Researcher: The target is an ORF6C domain-containing protein from an unclassified Clostridium, possibly just one domain of it, and the binder is an antibody Fv.

Target: MSLIREAVEEIYSHIKRKTFKIFGEIRTAAYVKFCRDVQFDIDSQIKREYGVSSFWEFETEDLADVHDFIDCYTLTRYLDEKIRKEK

Starting design: VH: QVQLQQSGPEDVKPGASVKISCKASGYDYLFVPTDDNWVKQSPGKGLEWLAHIEDFDLPLYNPSLKSRATLTVDKSSSTVYLELRSLTSEDSSVYYCARDVYPSPHDKKVYWGQGTTVTVSS VL: DIVMTQTPSSLPVSLGDQASISCRSSQSDLLLSIPALYEWYLQKPGQSPKLLIYKGSNRASGVPDRFSGSGSGTDFTLKISRVEAEDLGIYYCFQESAKGYTFGAGTKLELK

Backbone model:
């Protein structure tokens, strides 16, 4: 495996950990139903923020910034409302 | 595409442990969220879910395993391991690993290993 | 614990018949539809299972459009509009929940 592959995989792993944290670090019914919606919202926001279509386009010096972006993510109003309805 | 290669068949005695590996290859093009599941199939019977693991090492086990199982992930080798302890004849089965892959919000693919036969005999 | 009741256990057909397989979840506490959590798998003899339908009604890549999934609440159905020889095997419904994952007992689709 190349170093860039591991870096891209770590971005996705961070997205998944952030998502689980948003749901309170508990596997709830809401997590099961909506975790992919949140994960892809974060994915999309990263791509939009940095003007990339793939995480393979990042350079090593971008990675710290991308991880900071993930840490600062908050739910959209739409997702927040849907998740709240699911107890 | 993604291929899952499982370790070979195991023939063991009651009370022993086994550690089954599931290695992914052909993965270089596909960087998307993934989850792994382990599934048991006893001779002449249906499928039974055993365990699930996220790539951030959060396992979830079927209570029927009675804490006899441990999942671990080696990200650098793209390998997941299932260890089963205190085996009995009821554990004789084919064990599958399956990897869920999500290329987009509206798409899902599931890749299956070839299965690992475990035989527990006195 | 969640029980997936899958019917029938065996479904004899002739090629070209329509086939219908039902699955019902004991999970009654969800406030929203659970189609997003349902999947269907086919296992042919000597092979690993293969995903047919996910999220209740979405066909997986390479699955012919003669396969359709539908349902609401806790009741879900897989239909095959015209059975072909390659469709024979054992079908399983599958559900994800907060407590884990569950397969139905299986339906063997076989020739009369």
């Amino acid at each position: 495996m190349s170093l860039i592959r591991e870096a891209v995989e770590e971005i996705y792993s961070h997205i998944k950990r952030k998502t689980f944290k948003i749901f309170g670090e508990i596997r709830t019914a809401a997590y099961v139903k909506f975790c992919r919606d949140v994960q892809f919202d974060i994915d999309s926001q990263i791509k939009r923020e940095y003007g990339v279509s793939s995480f393979w386009e990042f350079e090593t010096e971008d990675l710290a910034d991308v991880h900071d972006f993930i840490d600062c993510y908050t739910l959209t109003r739409y997702l927040d409302e849907k998740i709240r309805k699911e107890k | 595409q993604v291929q899952l290669q499982q370790s070979g068949p195991e023939d063991v005695k009651p009370g022993a442990s086994v550690k089954i590996s599931c290695k992914a290859s052909g993965y270089d093009y596909l960087f998307v969220p993934t989850d792994d599941n382990w599934v048991k199939q006893s001779p002449g019977k249906g499928l039974e879910w055993l365990a699930h693991i996220e790539d951030f090492d959060l396992p979830l086990y079927n209570p029927s395993l009675k804490s006899r199982a441990t999942l671990t992930v080696d990200k650098s080798s793209s390998t997941v391991y299932l260890e089963l302890r205190s085996l009995t004849s009821e554990d004789s089965s084919v064990y599958y690993c399956a990897r869920d892959v999500y290329p987009s919000p509206h798409d899902k693919k599931v890749y299956w290993g070839q299965g690992t036969t475990v035989t527990v005999s006195s | 614990d969640i029980v997936m009741t899958q019917t029938p256990s065996s479904l004899p057909v002739s090629l070209g018949d329509q086939a219908s397989i039902s699955c019902r979840s004991s999970q009654s506490d969800l406030l929203l539809s659970i189609p997003a959590l349902y999947e269907w798998y086919l296992q042919k003899p000597g092979q690993s299972p293969k995903l047919l339908i996910y999220k209740g009604s979405n066909r997986a890549s390479g699955v012919p459009d003669r396969f359709s999934g539908s349902g609401s609440g806790t009741d879900f159905t897989l239909k095959i509009s015209r059975v072909e020889a390659e469709d024979l095997g054992i079908y399983y419904c599958f559900q994800e929940s907060a407590k884990g994952y569950t397969f139905g007992a299986g339906t063997k689709l076989e020739l009369k």

What is the site like?

Modeller: It is mostly helical, mixing positive side chains such as K16, R27 and R36 with aromatic ones such as Y12, F20 and F40. Binder residues always carry VH or VL here, and bare numbers are the target's. Numbering runs sequentially along each chain, not by an antibody scheme. All the structures and binding outcomes we discuss are computed, not measured.

Researcher: If you try VH D55E with VH L60M, what do you anticipate for binding?

Modeller: A predicted decline. VH D55 lies against K16 in a salt bridge, whereas the longer glutamate hydrogen-bonds to S13 instead. The methionine rests on R27 as the leucine does, but VH F31 loses R5 and W56. Either swap could be responsible, and the starting design stays.

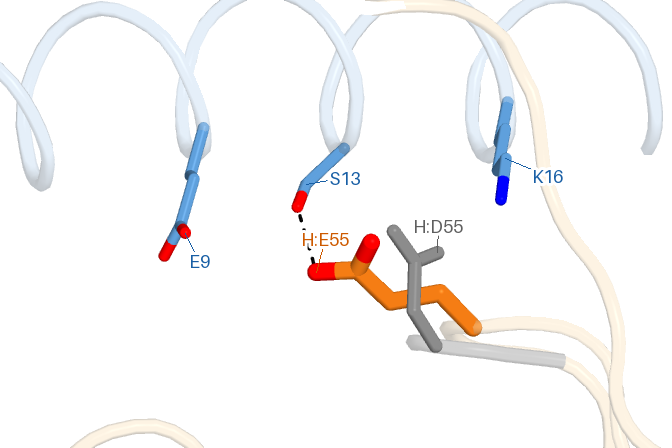
VH D55E near target E9, S13 and K16, with the old side chain gray, the new one orange and target residues blue. Only one of the repeated predictions is pictured each time, with dashes for its possible hydrogen bonds; the discussion ignores those that don't recur across predictions.

Researcher: Describe the binding consequence of VH D28N plus VH L58D.

Modeller: Decline, as modelled. Neutralizing VH D28 removes its salt bridge to R5, and aspartate gives up the contact of VH L58 with F20, plausibly because a charge suits that ring poorly. New contacts with Y12 and E10 apparently fail to compensate.

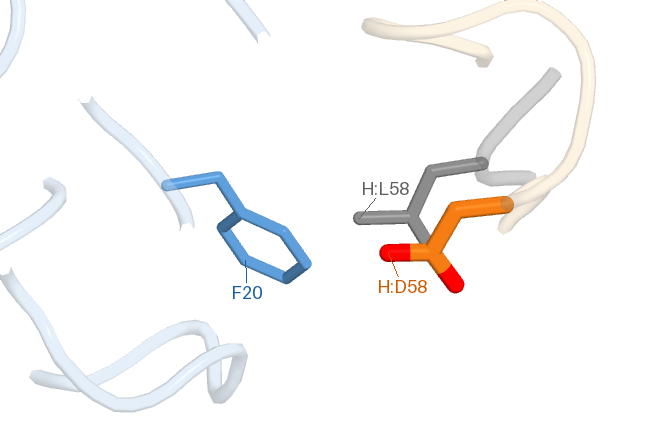
VH L58D beside target F20.

Researcher: With VH Y27F and VL S97G, would binding suffer?

Modeller: No, it is predicted to hold steady. The ring at VH 27 leaves R5, while VL 97 only grazes R27 and V32 either way. VL E96 loses its salt bridge to R27 as VH E54 gains one, which may even things out. Neither swap is kept.

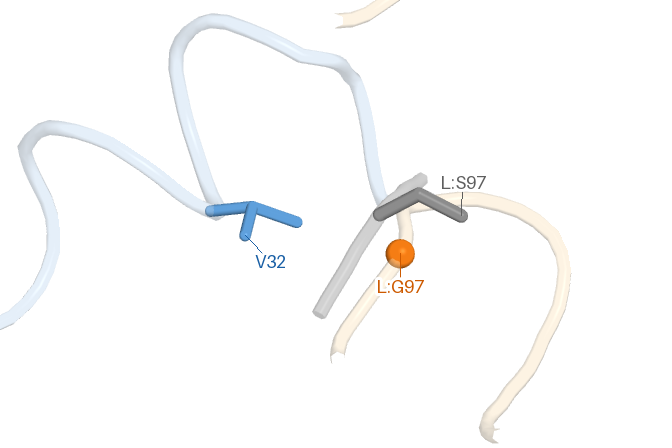
VL S97G beside target V32.

Researcher: What would you expect from VH E54Y together with VL S97L?

Modeller: A large predicted decline. VH E54 originally pairs with K16 and hydrogen-bonds to Y31, and VL S97 sits at the rim. The variant cannot be placed reliably, so its contacts are unknown. Lost charge and added bulk are both possible causes.

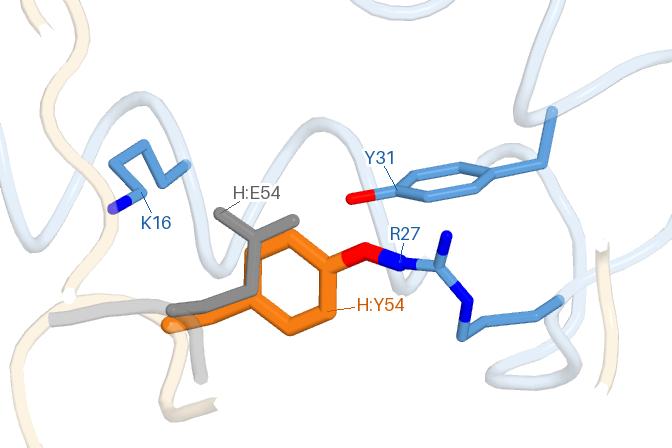
VH E54Y with target K16, R27 and Y31.

Researcher: What follows from VH D35S and VH L58G?

Modeller: Decline, by prediction. VH D35 bridges to both K16 and R36, whereas serine merely brushes R36. Glycine has no side chain to cover F20. Although VH E54 picks up R36, I infer that the lost charge pairing, the lost nonpolar contact or both cost more.

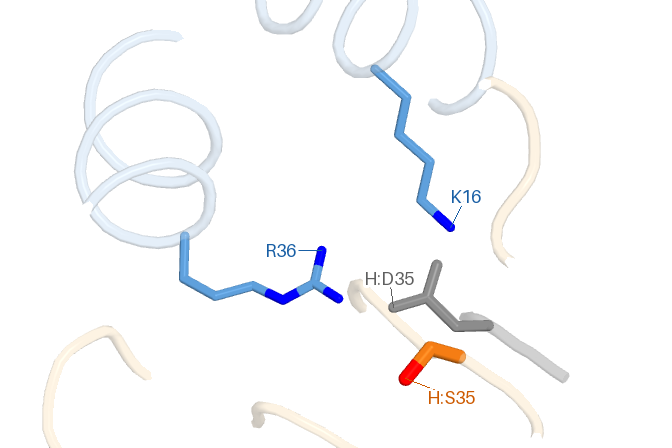
VH D35S with target K16 and R36.

Researcher: Would VH D55K with VL L30M hurt binding?

Modeller: Yes, predicted binding suffers. Lysine replaces the salt bridge to K16 with a glancing approach between like charges, which is probably unfavorable. VH F31 also slips off R5, V8 and E9. VL 30 has no lasting contact before or after, though its effect isn't isolated.

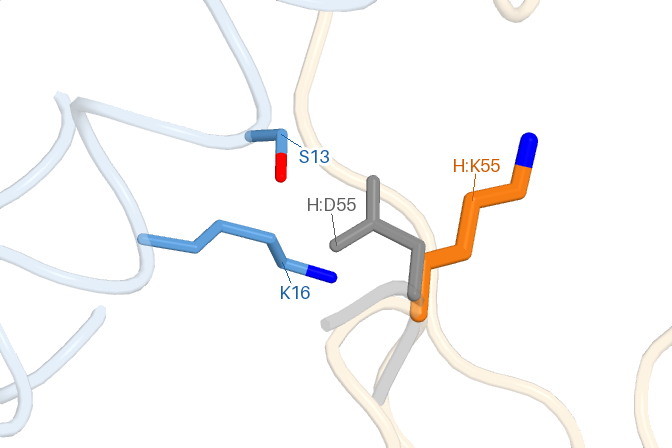
VH D55K with target S13 and K16.

Researcher: What outcome do you anticipate for VH D35H plus VH P105Q?

Modeller: A decline in computed binding. Histidine lies against R36 and hydrogen-bonds to it, but the aspartate's salt bridges are gone. Glutamine keeps the proline's contact with F40 and adds a hydrogen bond to D37. Together with the serine variant, this suggests that polarity is no substitute for negative charge at VH 35.

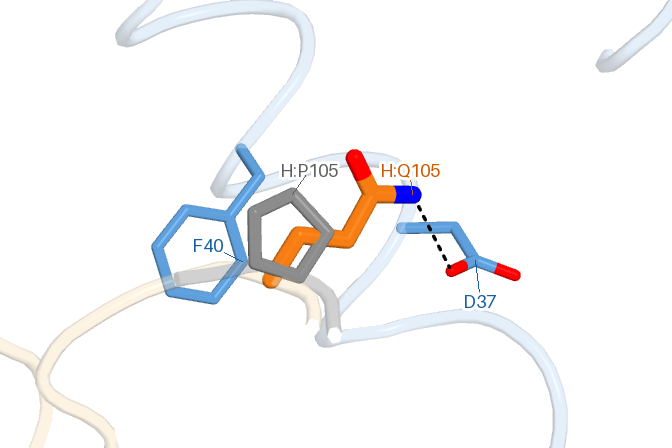
VH P105Q with target D37 and F40.

Researcher: Give me a verdict on VH S104K alone.

Modeller: Decline, the prediction says. Serine and lysine both just skim F40, so the local contacts don't explain it. Farther off, VH L30 takes over R5 and E9 from VH F31.

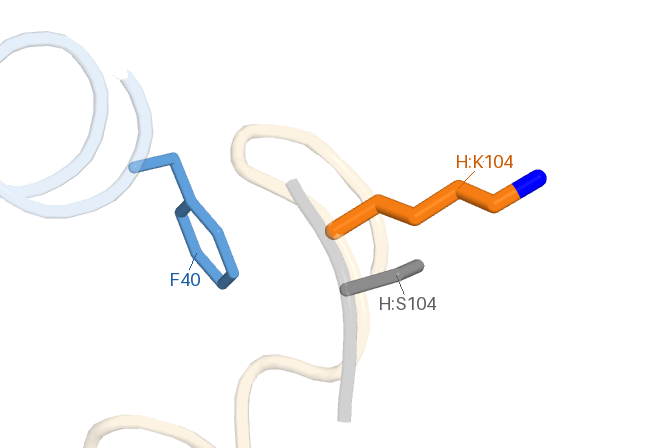
VH S104K beside target F40.

Researcher: If VH Y102P is made, does binding suffer?

Modeller: Yes, predicted binding suffers badly. The tyrosine in CDR-H3 lies against R36 and F40, and with proline no trustworthy binding arrangement emerges. An aromatic ring suits both an arginine and another ring. Proline removes that surface and may also distort the loop.

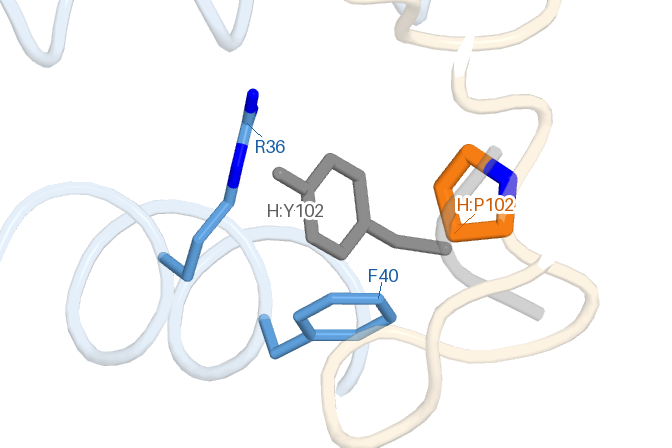
VH Y102P, laid onto the earlier design's pose, with target R36 and F40.

Researcher: Suppose you try VH F31N with VL E96G. What do you expect?

Modeller: Essentially no change in predicted binding. Asparagine sheds the ring's packing on R5, V8, E9, Y12 and W56, but keeps the backbone hydrogen bond to Y12 and hydrogen-bonds to W56. Glycine loses the glutamate's hold on R27 and V32. VH L30 moves onto R5 and E9, perhaps compensating. The starting design remains the best design so far.

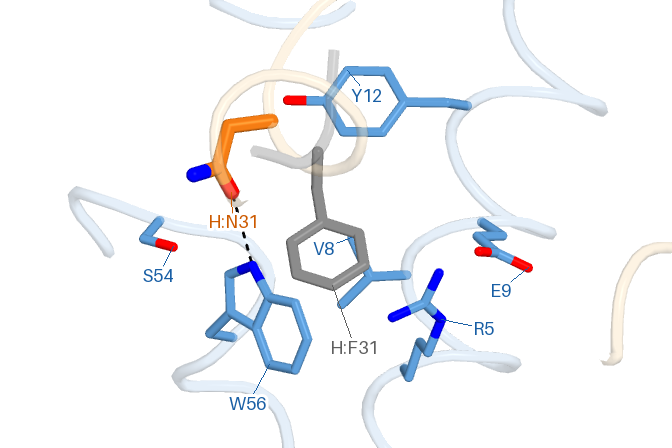
VH F31N with target R5, V8, E9, Y12, S54 and W56.

Researcher: Sum up VH F31H plus VL L31D.

Modeller: Improvement, as computed, and both swaps carry forward. Histidine keeps the backbone bond to Y12 and the contact with W56 while releasing R5, V8 and E9. The aspartate faintly reaches K87, where leucine has no stable contact. Elsewhere VH E54 settles against Y31, and VH D55 trades its K16 salt bridge for a hydrogen bond to S13, so that bridge seems dispensable. Neither swap can be credited alone.

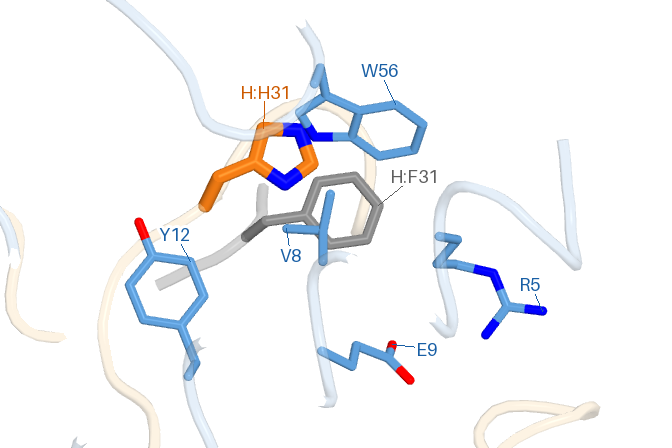
VH F31H with target R5, V8, E9, Y12 and W56.

Researcher: On that background, would VH Y27F with VL L37F weaken binding?

Modeller: Yes, it is expected to weaken. VH 27 loses a faint touch on E9, and VL 37 meets V32 as either residue. Hydrogen bonds from VH D55 to S13 and VH S76 to E6 disappear. Since VH Y27F also appears in a neutral variant, the bulkier VL ring is a suspect, though the background differs.

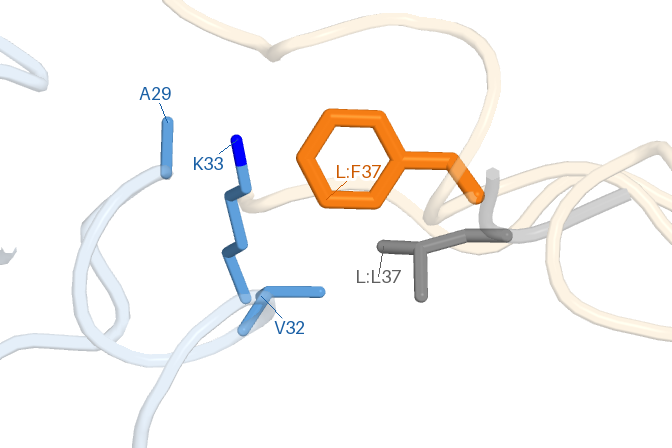
VL L37F with target A29, V32 and K33.

Researcher: What do you anticipate from VH P33F by itself?

Modeller: A predicted improvement, making this the best design so far. Proline reaches only Y12 and F40. Phenylalanine keeps those and extends to I15, K16, Q39 and D43. The larger ring probably fills a partly nonpolar hollow between helices that proline leaves open, and here a single swap earns the credit.

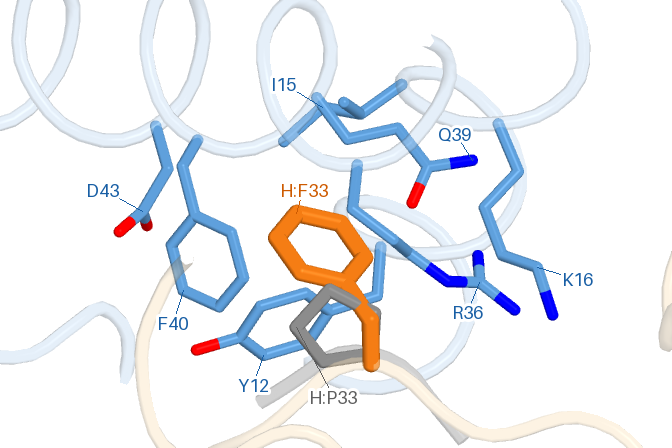
VH P33F with target Y12, I15, K16, R36, Q39, F40 and D43.

Researcher: What is the binding consequence of VH L30G with VL Y101F?

Modeller: None, as far as the prediction goes. Glycine gives up the leucine's contacts with R5 and W56. Without its hydroxyl, VL 101 loses the hydrogen bond to R27 and hardly meets it. VH E54 gains a hydrogen bond to Q39, but the contacts don't fully explain the tolerance. These swaps are left behind.

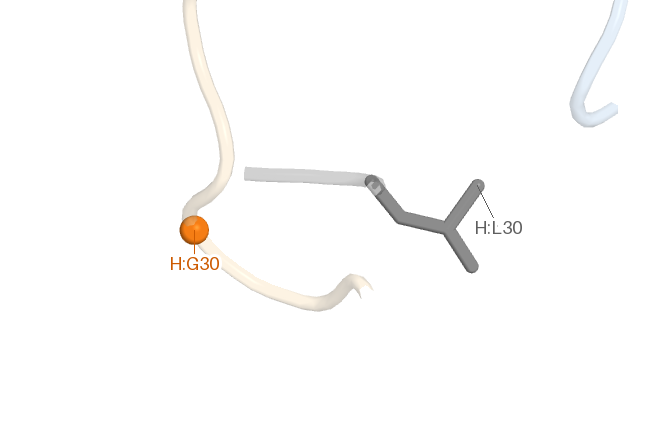
VH L30G, with the old binder laid onto the new pose and no target residue close enough to draw.

Researcher: Would binding suffer with VH F56L and VL A36L?

Modeller: No, it is actually predicted to improve, and both swaps are kept. By now VH F56 only brushes S13 and R17, and leucine there makes no lasting contact. At VL 36, alanine falls short of the target, while leucine reaches A29 and V32. That added nonpolar contact is a plausible cause, although the swaps aren't separated.

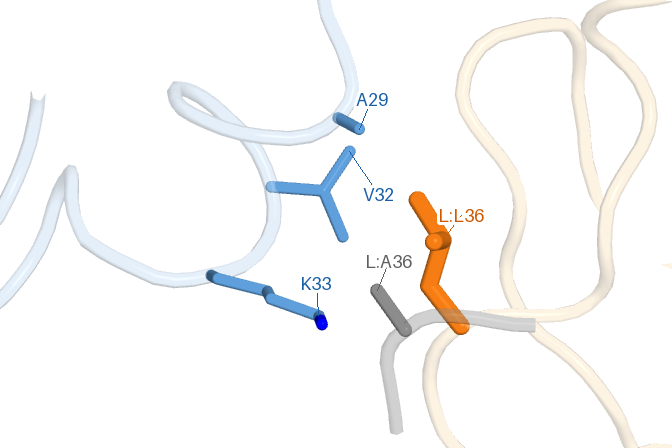
VL A36L with target A29, V32 and K33.

Researcher: If you try VH L58K with VL S33D, what do you expect?

Modeller: A decline in modelled binding, so neither is kept. Lysine loses the leucine's contact with F20, and VL 33 has no settled contact in either form. As with aspartate and glycine at VH 58, uncovering F20 is a likely cost, though each comes with a second swap.

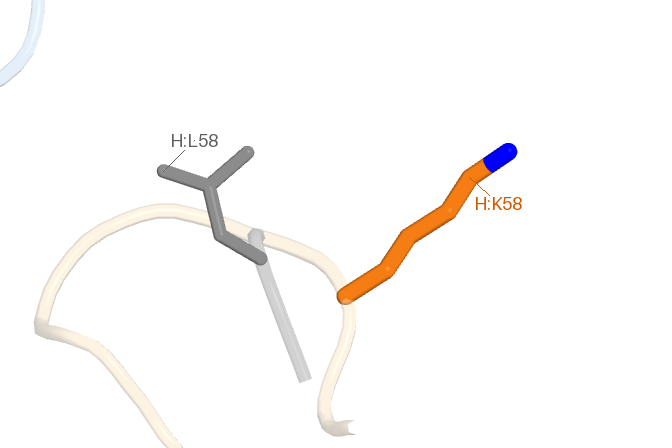
VH L58K, with the old binder laid onto the new pose and no target residue near enough to draw.

Researcher: Which design is best overall?

Modeller: The one carrying VH F31H, VH P33F, VH F56L, VL L31D and VL A36L. It is predicted to bind far better than the starting design, with a confidently modelled interface.

Its sequence: VH: QVQLQQSGPEDVKPGASVKISCKASGYDYLHVFTDDNWVKQSPGKGLEWLAHIEDLDLPLYNPSLKSRATLTVDKSSSTVYLELRSLTSEDSSVYYCARDVYPSPHDKKVYWGQGTTVTVSS VL: DIVMTQTPSSLPVSLGDQASISCRSSQSDLDLSIPLLYEWYLQKPGQSPKLLIYKGSNRASGVPDRFSGSGSGTDFTLKISRVEAEDLGIYYCFQESAKGYTFGAGTKLELK

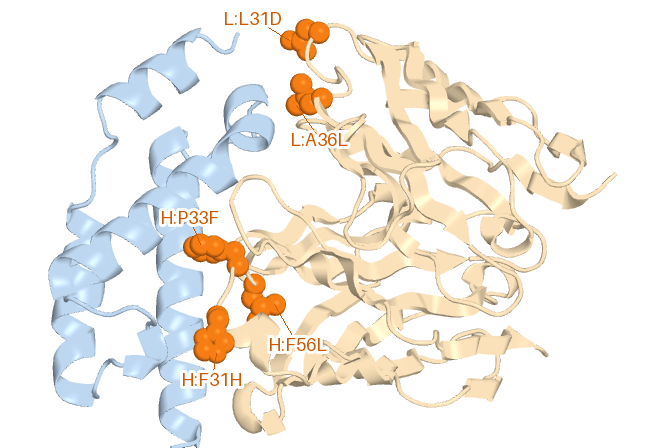
The whole final complex, with the target pale blue, the binder pale orange and side chains that differ from the start as orange spheres.

Researcher: So what does this target want from a binder?

Modeller: The predictions favor aromatic rings around F40: phenylalanine at VH 33, reaching across to Y12 and I15, and tyrosine at VH 102, also lying on R36. Single swaps support both. On the weaker evidence of paired swaps, they favor leucine at VH 58 for F20 and at VL 36 and VL 37 for the V32 patch.

They also favor acids facing the positive residues: VH D35 for K16 and R36, and VH E54 for R27 and its neighbor in the site, Y31. VH 55 does best as aspartate, bonding to S13. Histidine serves at VH 31, where the backbone bond to Y12 persists with every side chain tried, while VH 30, VL 96 and VL 101 seem more forgiving.

The predictions argue against proline at VH 102 and lysine at VH 104 and, less certainly, against removing those acids or putting a charge or glycine opposite F20.